Redesigning a minibinder against a response regulator, one mutant at a time

The target is a response regulator from Xanthocytophaga, possibly a single domain of it, and its sequence is: MQEKLLIIQTESSVIKTFEAVLGSEYKLIIKNDGLEAIDWLEKGNHADLIIADAGMPYLNSVDFIKELRSNIAHRNTPILILSDLDKVTERNLYIHAGATDFAIKPLSKSQLKQRIRQLLGKSTIDSQDVLLAS
The binder is a 94-residue minibinder, and its starting sequence is: MEDIDEDFELKIRLVKQAFSYFKKARKNKDGGEKEIRKLFRFLYRKRDRFRNAAAKKYKENELGKELIKVLEDFDSAMKKYIKKNGLKYEDFKN

Computed backbone of the complex, before any changes:
Amino acid sequence: MQEKLLIIQTESSVIKTFEAVLGSEYKLIIKNDGLEAIDWLEKGNHADLIIADAGMPYLNSVDFIKELRSNIAHRNTPILILSDLDKVTERNLYIHAGATDFAIKPLSKSQLKQRIRQLLGKSTIDSQDVLLAS
Amino acid sequence: MEDIDEDFELKIRLVKQAFSYFKKARKNKDGGEKEIRKLFRFLYRKRDRFRNAAAKKYKENELGKELIKVLEDFDSAMKKYIKKNGLKYEDFKN
Repeated sequence: MQEKLLIIQTESSVIKTFEAVLGSEYKLIIKNDGLEAIDWLEKGNHADLIIADAGMPYLNSVDFIKELRSNIAHRNTPILILSDLDKVTERNLYIHAGATDFAIKPLSKSQLKQRIRQLLGKSTIDSQDVLLAS
Repeated sequence: MEDIDEDFELKIRLVKQAFSYFKKARKNKDGGEKEIRKLFRFLYRKRDRFRNAAAKKYKENELGKELIKVLEDFDSAMKKYIKKNGLKYEDFKN
């Protein structure tokens, strides 16, 4: 059974990239903002992972995370935040709000896939682990 | 001393963010109906939960009172918007 990724993204070029990179392995649910995403979840839908753009419209992304965590149905769903900024302060802000992981765009195809597999609890082999195993 | 709940502060911020965006959206040339429907649906699904939390635990708490107030303000503004634009309230629930 394909895992479901709820992706919150506004830019069509980025959405197209997600579909090309991930669409064969995962079922992608695309929402253009946090309001649509929360509405979808509250209708009883399930996501195995949420990938949210930090710059989402309407809802502040930190408050979006906090709202998800305040609902017992979504309290443990993994959340990956994608941001254009590489600052420790911003990462800590999202993690303290309840994000599971934080990454700076752009991610390579392999980096994106690796992050998703780790967040879904799948075994991955990176170059460090391969070297240690020898 | 005070029985302050970070959850009430979040709820108040969510309603205020929605209300701020509602006020901006209704000034658009197209009347902002698409955006306003999203905002209404978002808060409509949460209203009972937010009101119940405020009424049960924090009856004499200032945050609970503020949450009730901001919910009432948004609901009143939304009802006025629907009436002024000749729309149906039931269409905005779904």
Everything reported here, both the structures and the effect of each mutation on binding, is computed from predicted complexes and judged at the interface between the chains; none of it is measured.

Think of K29P as a neutral edit for predicted binding, compared with the parent sequence, which is the best design so far and here is the starting one. K29 sits in a loop of the binder and has no lasting contact with the target. P29 has none either. Proline stiffens a chain and removes lysine's charge, but with no target residue nearby, neither change has an evident route to the interface. The parent sequence stays as it was.

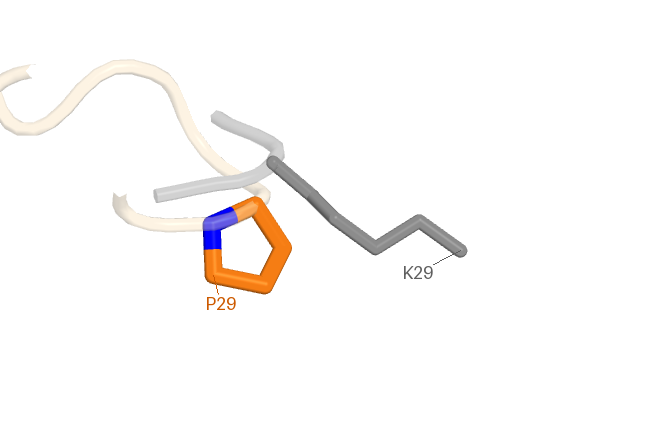
Close-up of K29P, with the old side chain in gray, the new one in orange and target residues in blue wherever they are drawn; none lies close enough to appear here. Only one of the repeated predictions is pictured each time, with dashes for its possible hydrogen bonds; the discussion ignores those that don't recur across predictions.

A change is made to the binder: L39D. The predicted outcome for binding is a steep decline. L39 lies on the binder's second helix and packs against L35 of the target, one greasy side chain on another. For D39 the model finds no reliable placement, so no new contacts can be read. The likely reason is polarity: aspartate brings a negative charge to a spot where the target offers a nonpolar partner. The mutation is dropped.

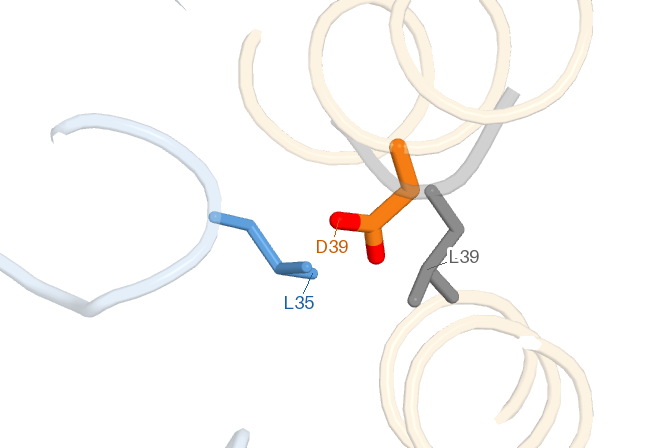
Close-up of L39D, with target residue L35.

L14A/F42L is likely, relative to the parent sequence, strongly detrimental to binding the target. In the parent, L14 on the binder's first helix packs on target E67, while F42 on the second helix packs on target L35, I38 and L59. Both replacements are smaller, and the mutant's pose is too uncertain to show what they touch. Lost packing is a reasonable inference, but this mutant alone cannot say which mutation costs more. Neither is kept.

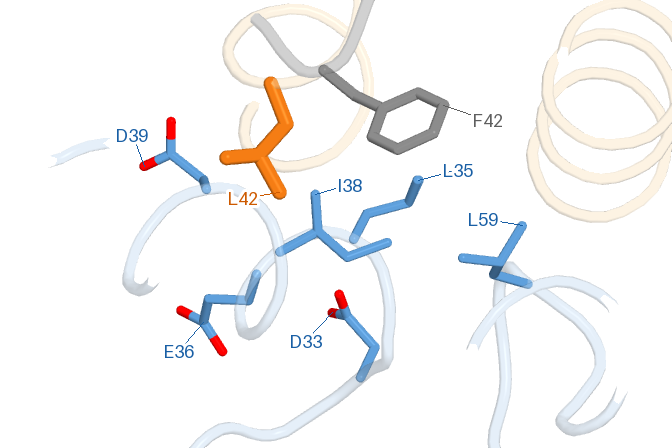
Close-up of F42L from the double mutant, with target residues D33, L35, E36, I38, D39 and L59.

Regarding the target, the R45F mutant is predicted to be a worse binder than the parent sequence. R45, on the binder's second helix, forms a salt bridge with target D39 and packs on target K43, although its positive charge also sits close to that lysine's. F45 keeps no lasting contact. Elsewhere, binder Y21 gains a hydrogen bond to the backbone of target Y58, which does not make up the difference. Phenylalanine has no charge with which to answer D39, and that probably explains the loss. R45 is retained.

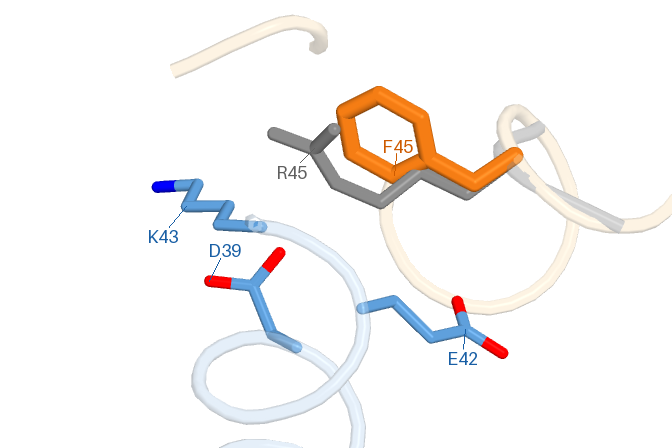
Close-up of R45F, with target residues D39, E42 and K43.

F42I leaves the binder's predicted hold on the target far looser than in the parent sequence. The parent's F42 reaches target L35, I38 and L59 together. Isoleucine is just as nonpolar, yet the model cannot place the I42 mutant with any confidence. Since the greasy character is preserved, the inference is that size matters: the smaller, branched side chain probably fills less of the space that the aromatic ring occupies. F42 stays.

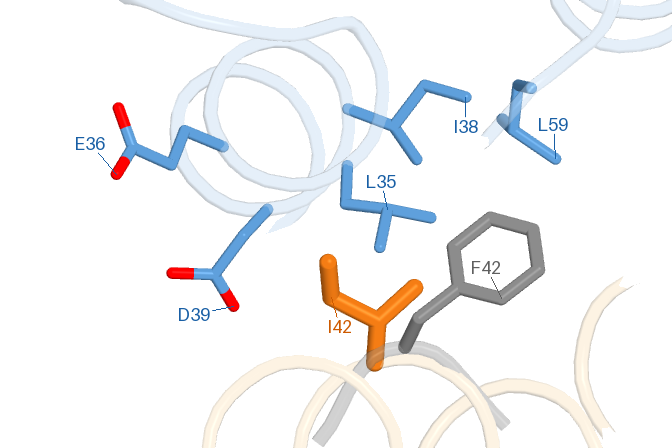
Close-up of F42I, laid onto the parent's pose, with target residues L35, E36, I38, D39 and L59.

Think of Y21K as a severe downgrade to predicted binding. Y21 is on the binder's first helix, where its ring packs on Y58 of the target. With K21 the predicted complex loses its definition, and no replacement contact can be named. Lysine swaps an aromatic ring for a flexible, positively charged chain, and the new charge may be what the site tolerates poorly. The contacts alone cannot separate that from the loss of the ring. The parent sequence is unchanged.

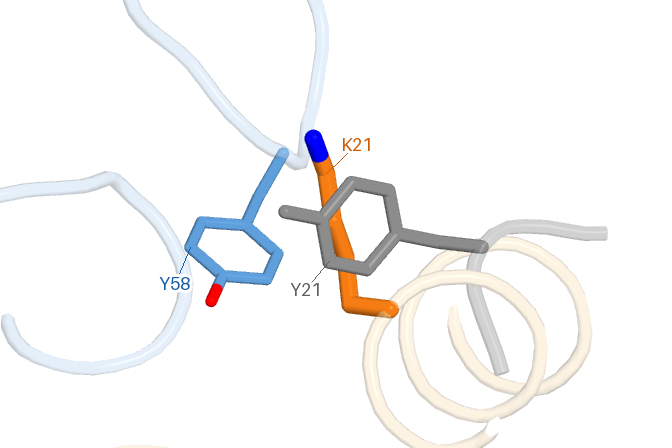
Close-up of Y21K, with target residue Y58.

A change is made to the binder: F42V/R45Q. The predicted outcome for binding is a large decline. F42 supplies the packing on target L35, I38 and L59; R45 supplies the salt bridge with target D39 and the packing on K43. Valine is much smaller than phenylalanine, and glutamine is polar but uncharged. The model gives no trustworthy pose for the pair. Shrinking the side chain at position 42 is a likely contributor, but the share owed to R45Q is unresolved. Both mutations are set aside.

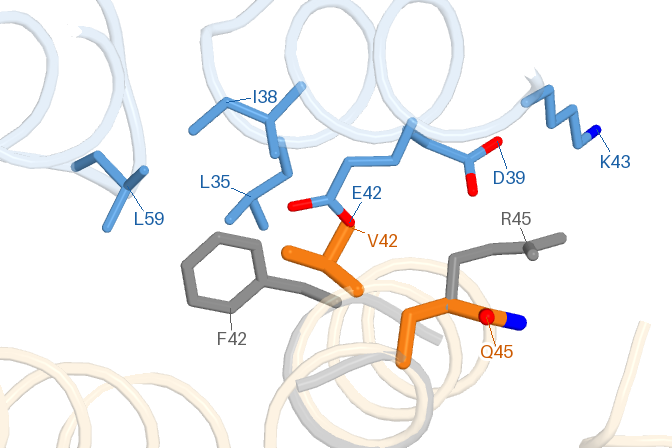
Close-up of F42V/R45Q, laid onto the parent's pose, with target residues L35, I38, D39, E42, K43 and L59.

L39I is likely, relative to the parent sequence, beneficial for binding the target. L39 packs on target L35, whereas I39 makes only slight contact with it. Meanwhile the neighboring K38 of the binder begins to pack on that same L35. Isoleucine keeps the position nonpolar, as aspartate did not, and this probably explains why the site accepts it. Why it should surpass leucine is less clear, because its own contact weakens. L39I is carried forward into the parent sequence.

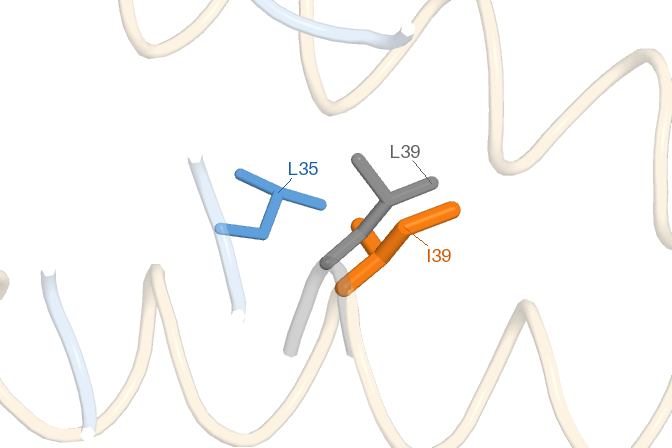
Close-up of L39I, with target residue L35.

Regarding the target, the E2L/Y21G mutant is predicted to be a better binder than the parent sequence. E2 is in a loop at the start of the binder and has no lasting target contact, before or after the change. Y21 packs on target Y58, and G21, which has no side chain, only grazes it. Binder E35 also comes close to target D33, a pairing of like charges that should not help. The contacts therefore do not explain the gain, and its source cannot be assigned to either mutation. They do suggest that a ring at position 21 is not essential. Both mutations are carried forward.

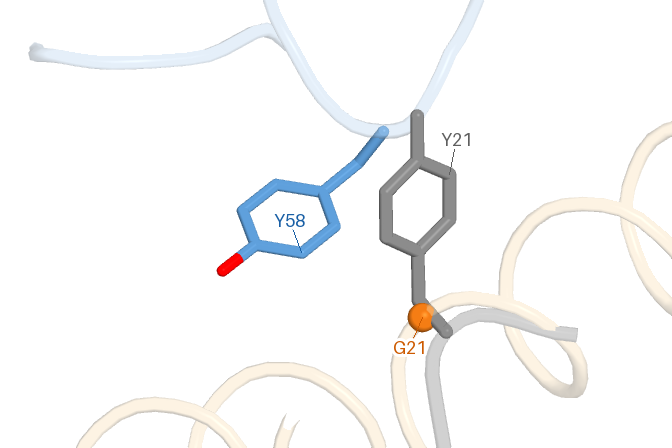
Close-up of Y21G from the double mutant, with target residue Y58.

L67Y leaves the binder's predicted hold on the target tighter than in the parent sequence. Residue 67 of the binder lies on its fourth helix and touches nothing on the target, as leucine or as tyrosine. The changes appear elsewhere, around target E67: binder K11 gains a salt bridge with it and L10 packs on it, while R49 loses its salt bridge and K46 its packing. L14 also gains packing on target D63. Any benefit must be indirect, and the contacts do not show how it arises. L67Y joins the parent sequence.

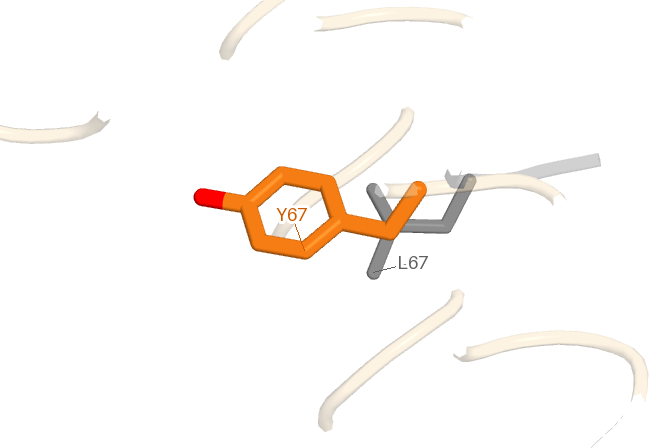
Close-up of L67Y, with no target residue close enough to be drawn.

Think of Q17F/N94E as a major downgrade to predicted binding. Q17, on the binder's first helix, hydrogen-bonds to target D63 and to the backbone of target N60, and it packs on L59. N94, at the binder's far end, packs on target K43. In the mutant neither new residue can be placed reliably. Phenylalanine cannot form the side-chain hydrogen bonds that glutamine makes, which is a plausible cause, though N94E is not tested separately. The parent sequence keeps Q17 and N94.

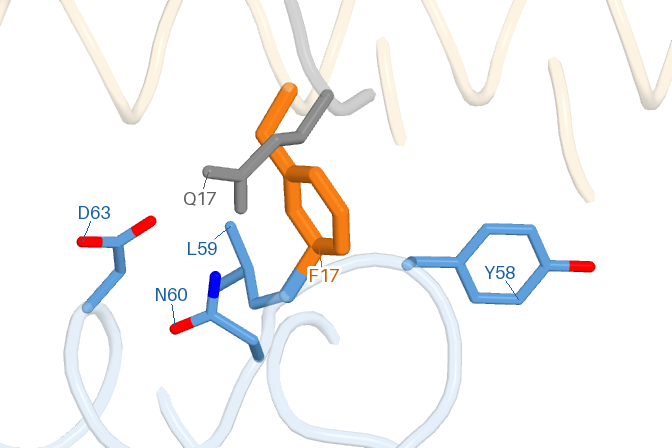
Close-up of Q17F from the double mutant, with target residues Y58, L59, N60 and D63.

A change is made to the binder: F42L. The predicted outcome for binding is a sharp decline. F42 still packs on target L35, I38 and L59 in the current parent, and with L42 the pose again becomes unreliable. Because this mutation now stands alone, it shows that F42L is enough to cause a large predicted loss without any change at L14. Leucine is nonpolar but smaller and not aromatic, so the broad ring itself seems to be what the site needs. F42 remains.

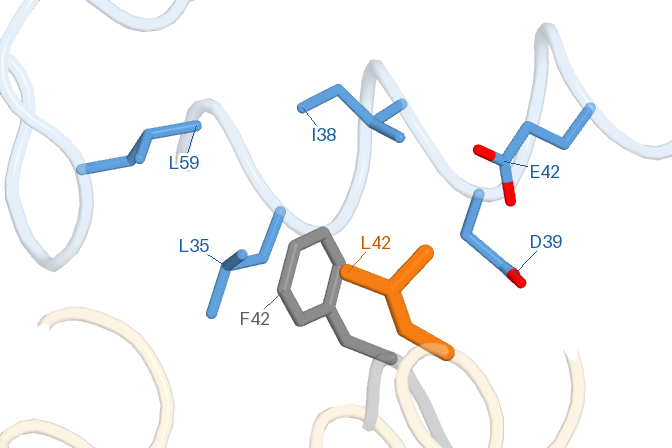
Close-up of F42L, with target residues L35, I38, D39, E42 and L59.

L14G/Q17E is likely, relative to the parent sequence, strongly detrimental to binding the target. L14 packs on target L59, D63 and E67, and glycine has no side chain with which to do so. Q17 hydrogen-bonds to target D63 and to the backbone of N60; glutamate would bring a negative charge toward that aspartate. Lost packing and charge repulsion are both reasonable inferences, but the model yields no dependable pose, and the two effects cannot be separated. Neither mutation is kept.

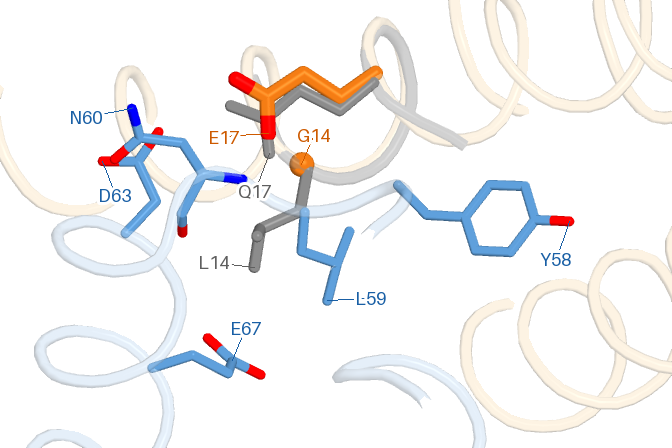
Close-up of L14G/Q17E, laid onto the parent's pose, with target residues Y58, L59, N60, D63 and E67.

Regarding the target, the L10Y/K46S mutant is predicted to be a far worse binder than the parent sequence. L10 packs on target D63, K66 and E67 from the binder's first helix, and K46 forms salt bridges with target E42 and E67 from the second. Tyrosine is bulkier than leucine and carries a polar hydroxyl; serine is short and uncharged. Either could disturb the contacts, but the uncertain pose does not say which does. The parent sequence stays as it was.

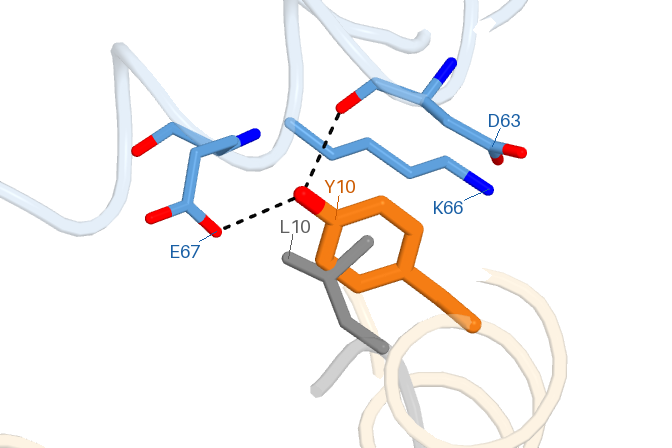
Close-up of L10Y from the double mutant, with target residues D63, K66 and E67.

F40A/K46Q leaves the binder's predicted hold on the target tighter than in the parent sequence. F40 is on the second helix but has no lasting target contact, and A40 has none either. K46 gives up its salt bridges with target E42 and E67, and Q46 hydrogen-bonds to E42 instead. F42 also loses its packing on target L59. On contacts alone this looks like a loss, so the gain is unexplained and belongs to the pair. It does suggest that a charge at position 46 is dispensable. Both mutations are carried forward.

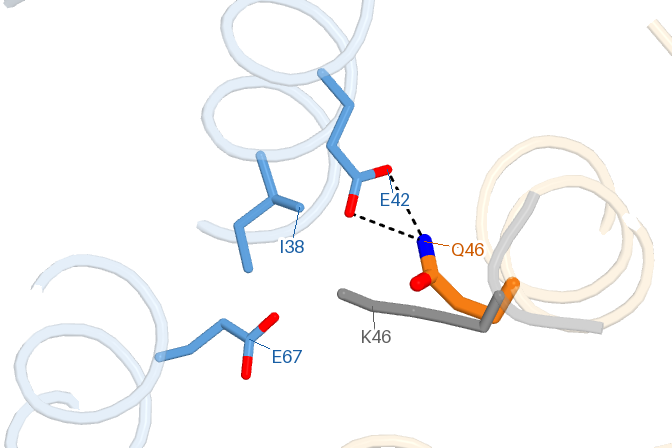
Close-up of K46Q from the double mutant, with target residues I38, E42 and E67.

Think of E35D/R45Y as a downgrade to predicted binding. D35 keeps the hydrogen bond to target Y58 and the packing on it. Y45 keeps R45's packing on target E42 and K43 and adds a hydrogen bond to the backbone of E42. The losses lie nearby: binder K38 gives up its salt bridge with target D33, and I39 its packing on L35. Those losses may outweigh the local gain, but the mutations are not separated. Neither is adopted.

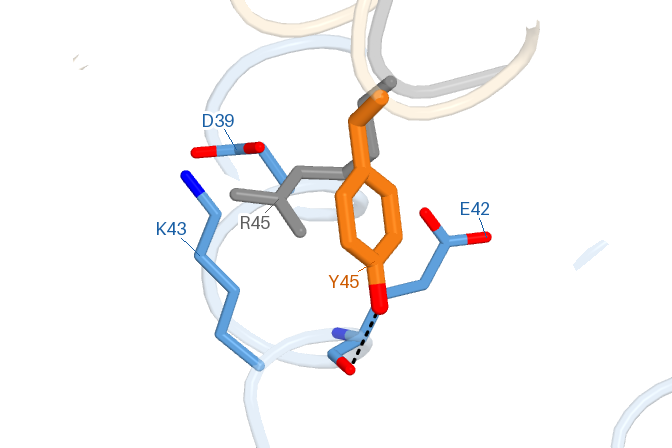
Close-up of R45Y from the double mutant, with target residues D39, E42 and K43.

A change is made to the binder: L14I. The predicted outcome for binding is essentially no change. I14 keeps the packing on target L59 and E67 but loses that on D63. Around it, Q17 gains a hydrogen bond to target N60 and A18 packs on L35, while I39 lets go of L35. Leucine and isoleucine are similar in size and both nonpolar, which fits the even result. The parent sequence keeps L14.

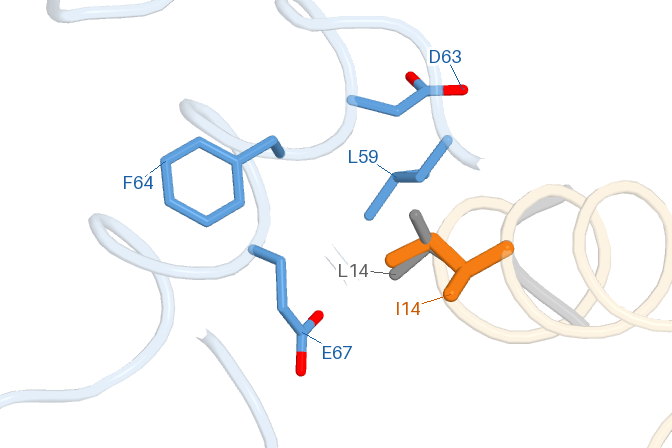
Close-up of L14I, with target residues L59, D63, F64 and E67.

The best design overall carries E2L, Y21G, L39I, F40A, K46Q and L67Y, and is predicted to bind far better than the starting one: MLDIDEDFELKIRLVKQAFSGFKKARKNKDGGEKEIRKIARFLYRQRDRFRNAAAKKYKENELGKEYIKVLEDFDSAMKKYIKKNGLKYEDFKN

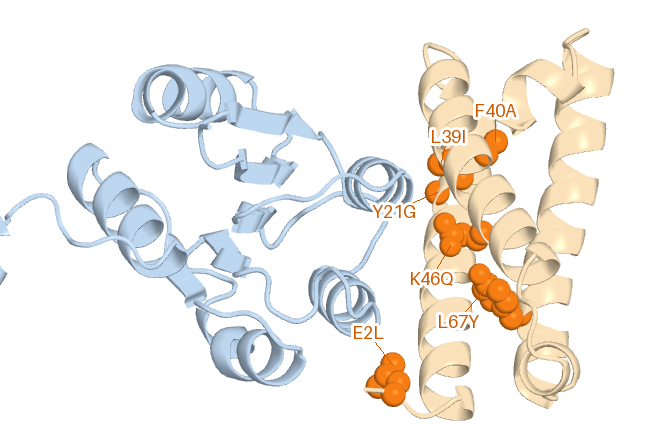
The whole final complex, with the target in pale blue, the binder in pale orange and the side chains that differ from the start shown as orange spheres.

What this target wants, as far as the predictions show, is a pair of binder helices that combine nonpolar packing with well-placed polar groups. Position 42 is the clearest case: phenylalanine packs against target L35 and I38, and leucine or isoleucine alone is far worse. Position 39 favors a nonpolar side chain, with isoleucine preferred to leucine and aspartate strongly disfavored. Position 14 accepts leucine or isoleucine; alanine and glycine appear only in poor double mutants, so their own cost is uncertain. L10 packs beside target D63, K66 and E67, and tyrosine there is doubtful for the same reason.

Among the polar positions, Q17 suits target D63 and the backbone of N60, and both phenylalanine and glutamate appear in mutants that fare far worse, though never alone. Position 45 favors arginine over phenylalanine, and tyrosine and glutamine also fall short in company with other mutations. Binder K11, R13, K38 and R49 set positive charges against the target's acidic residues E67, D63, D33, E36 and E42, an arrangement worth preserving, though none of these is tested by mutation. Position 46 can do without its charge, at least alongside F40A.

The predictions favor avoiding a charge at position 39, a smaller side chain at position 42 and lysine at position 21, where glycine is acceptable together with E2L. They also advise humility: L67Y improves the predicted binding without touching the target, so a list of contacts is a guide to this interface and not a full account of it.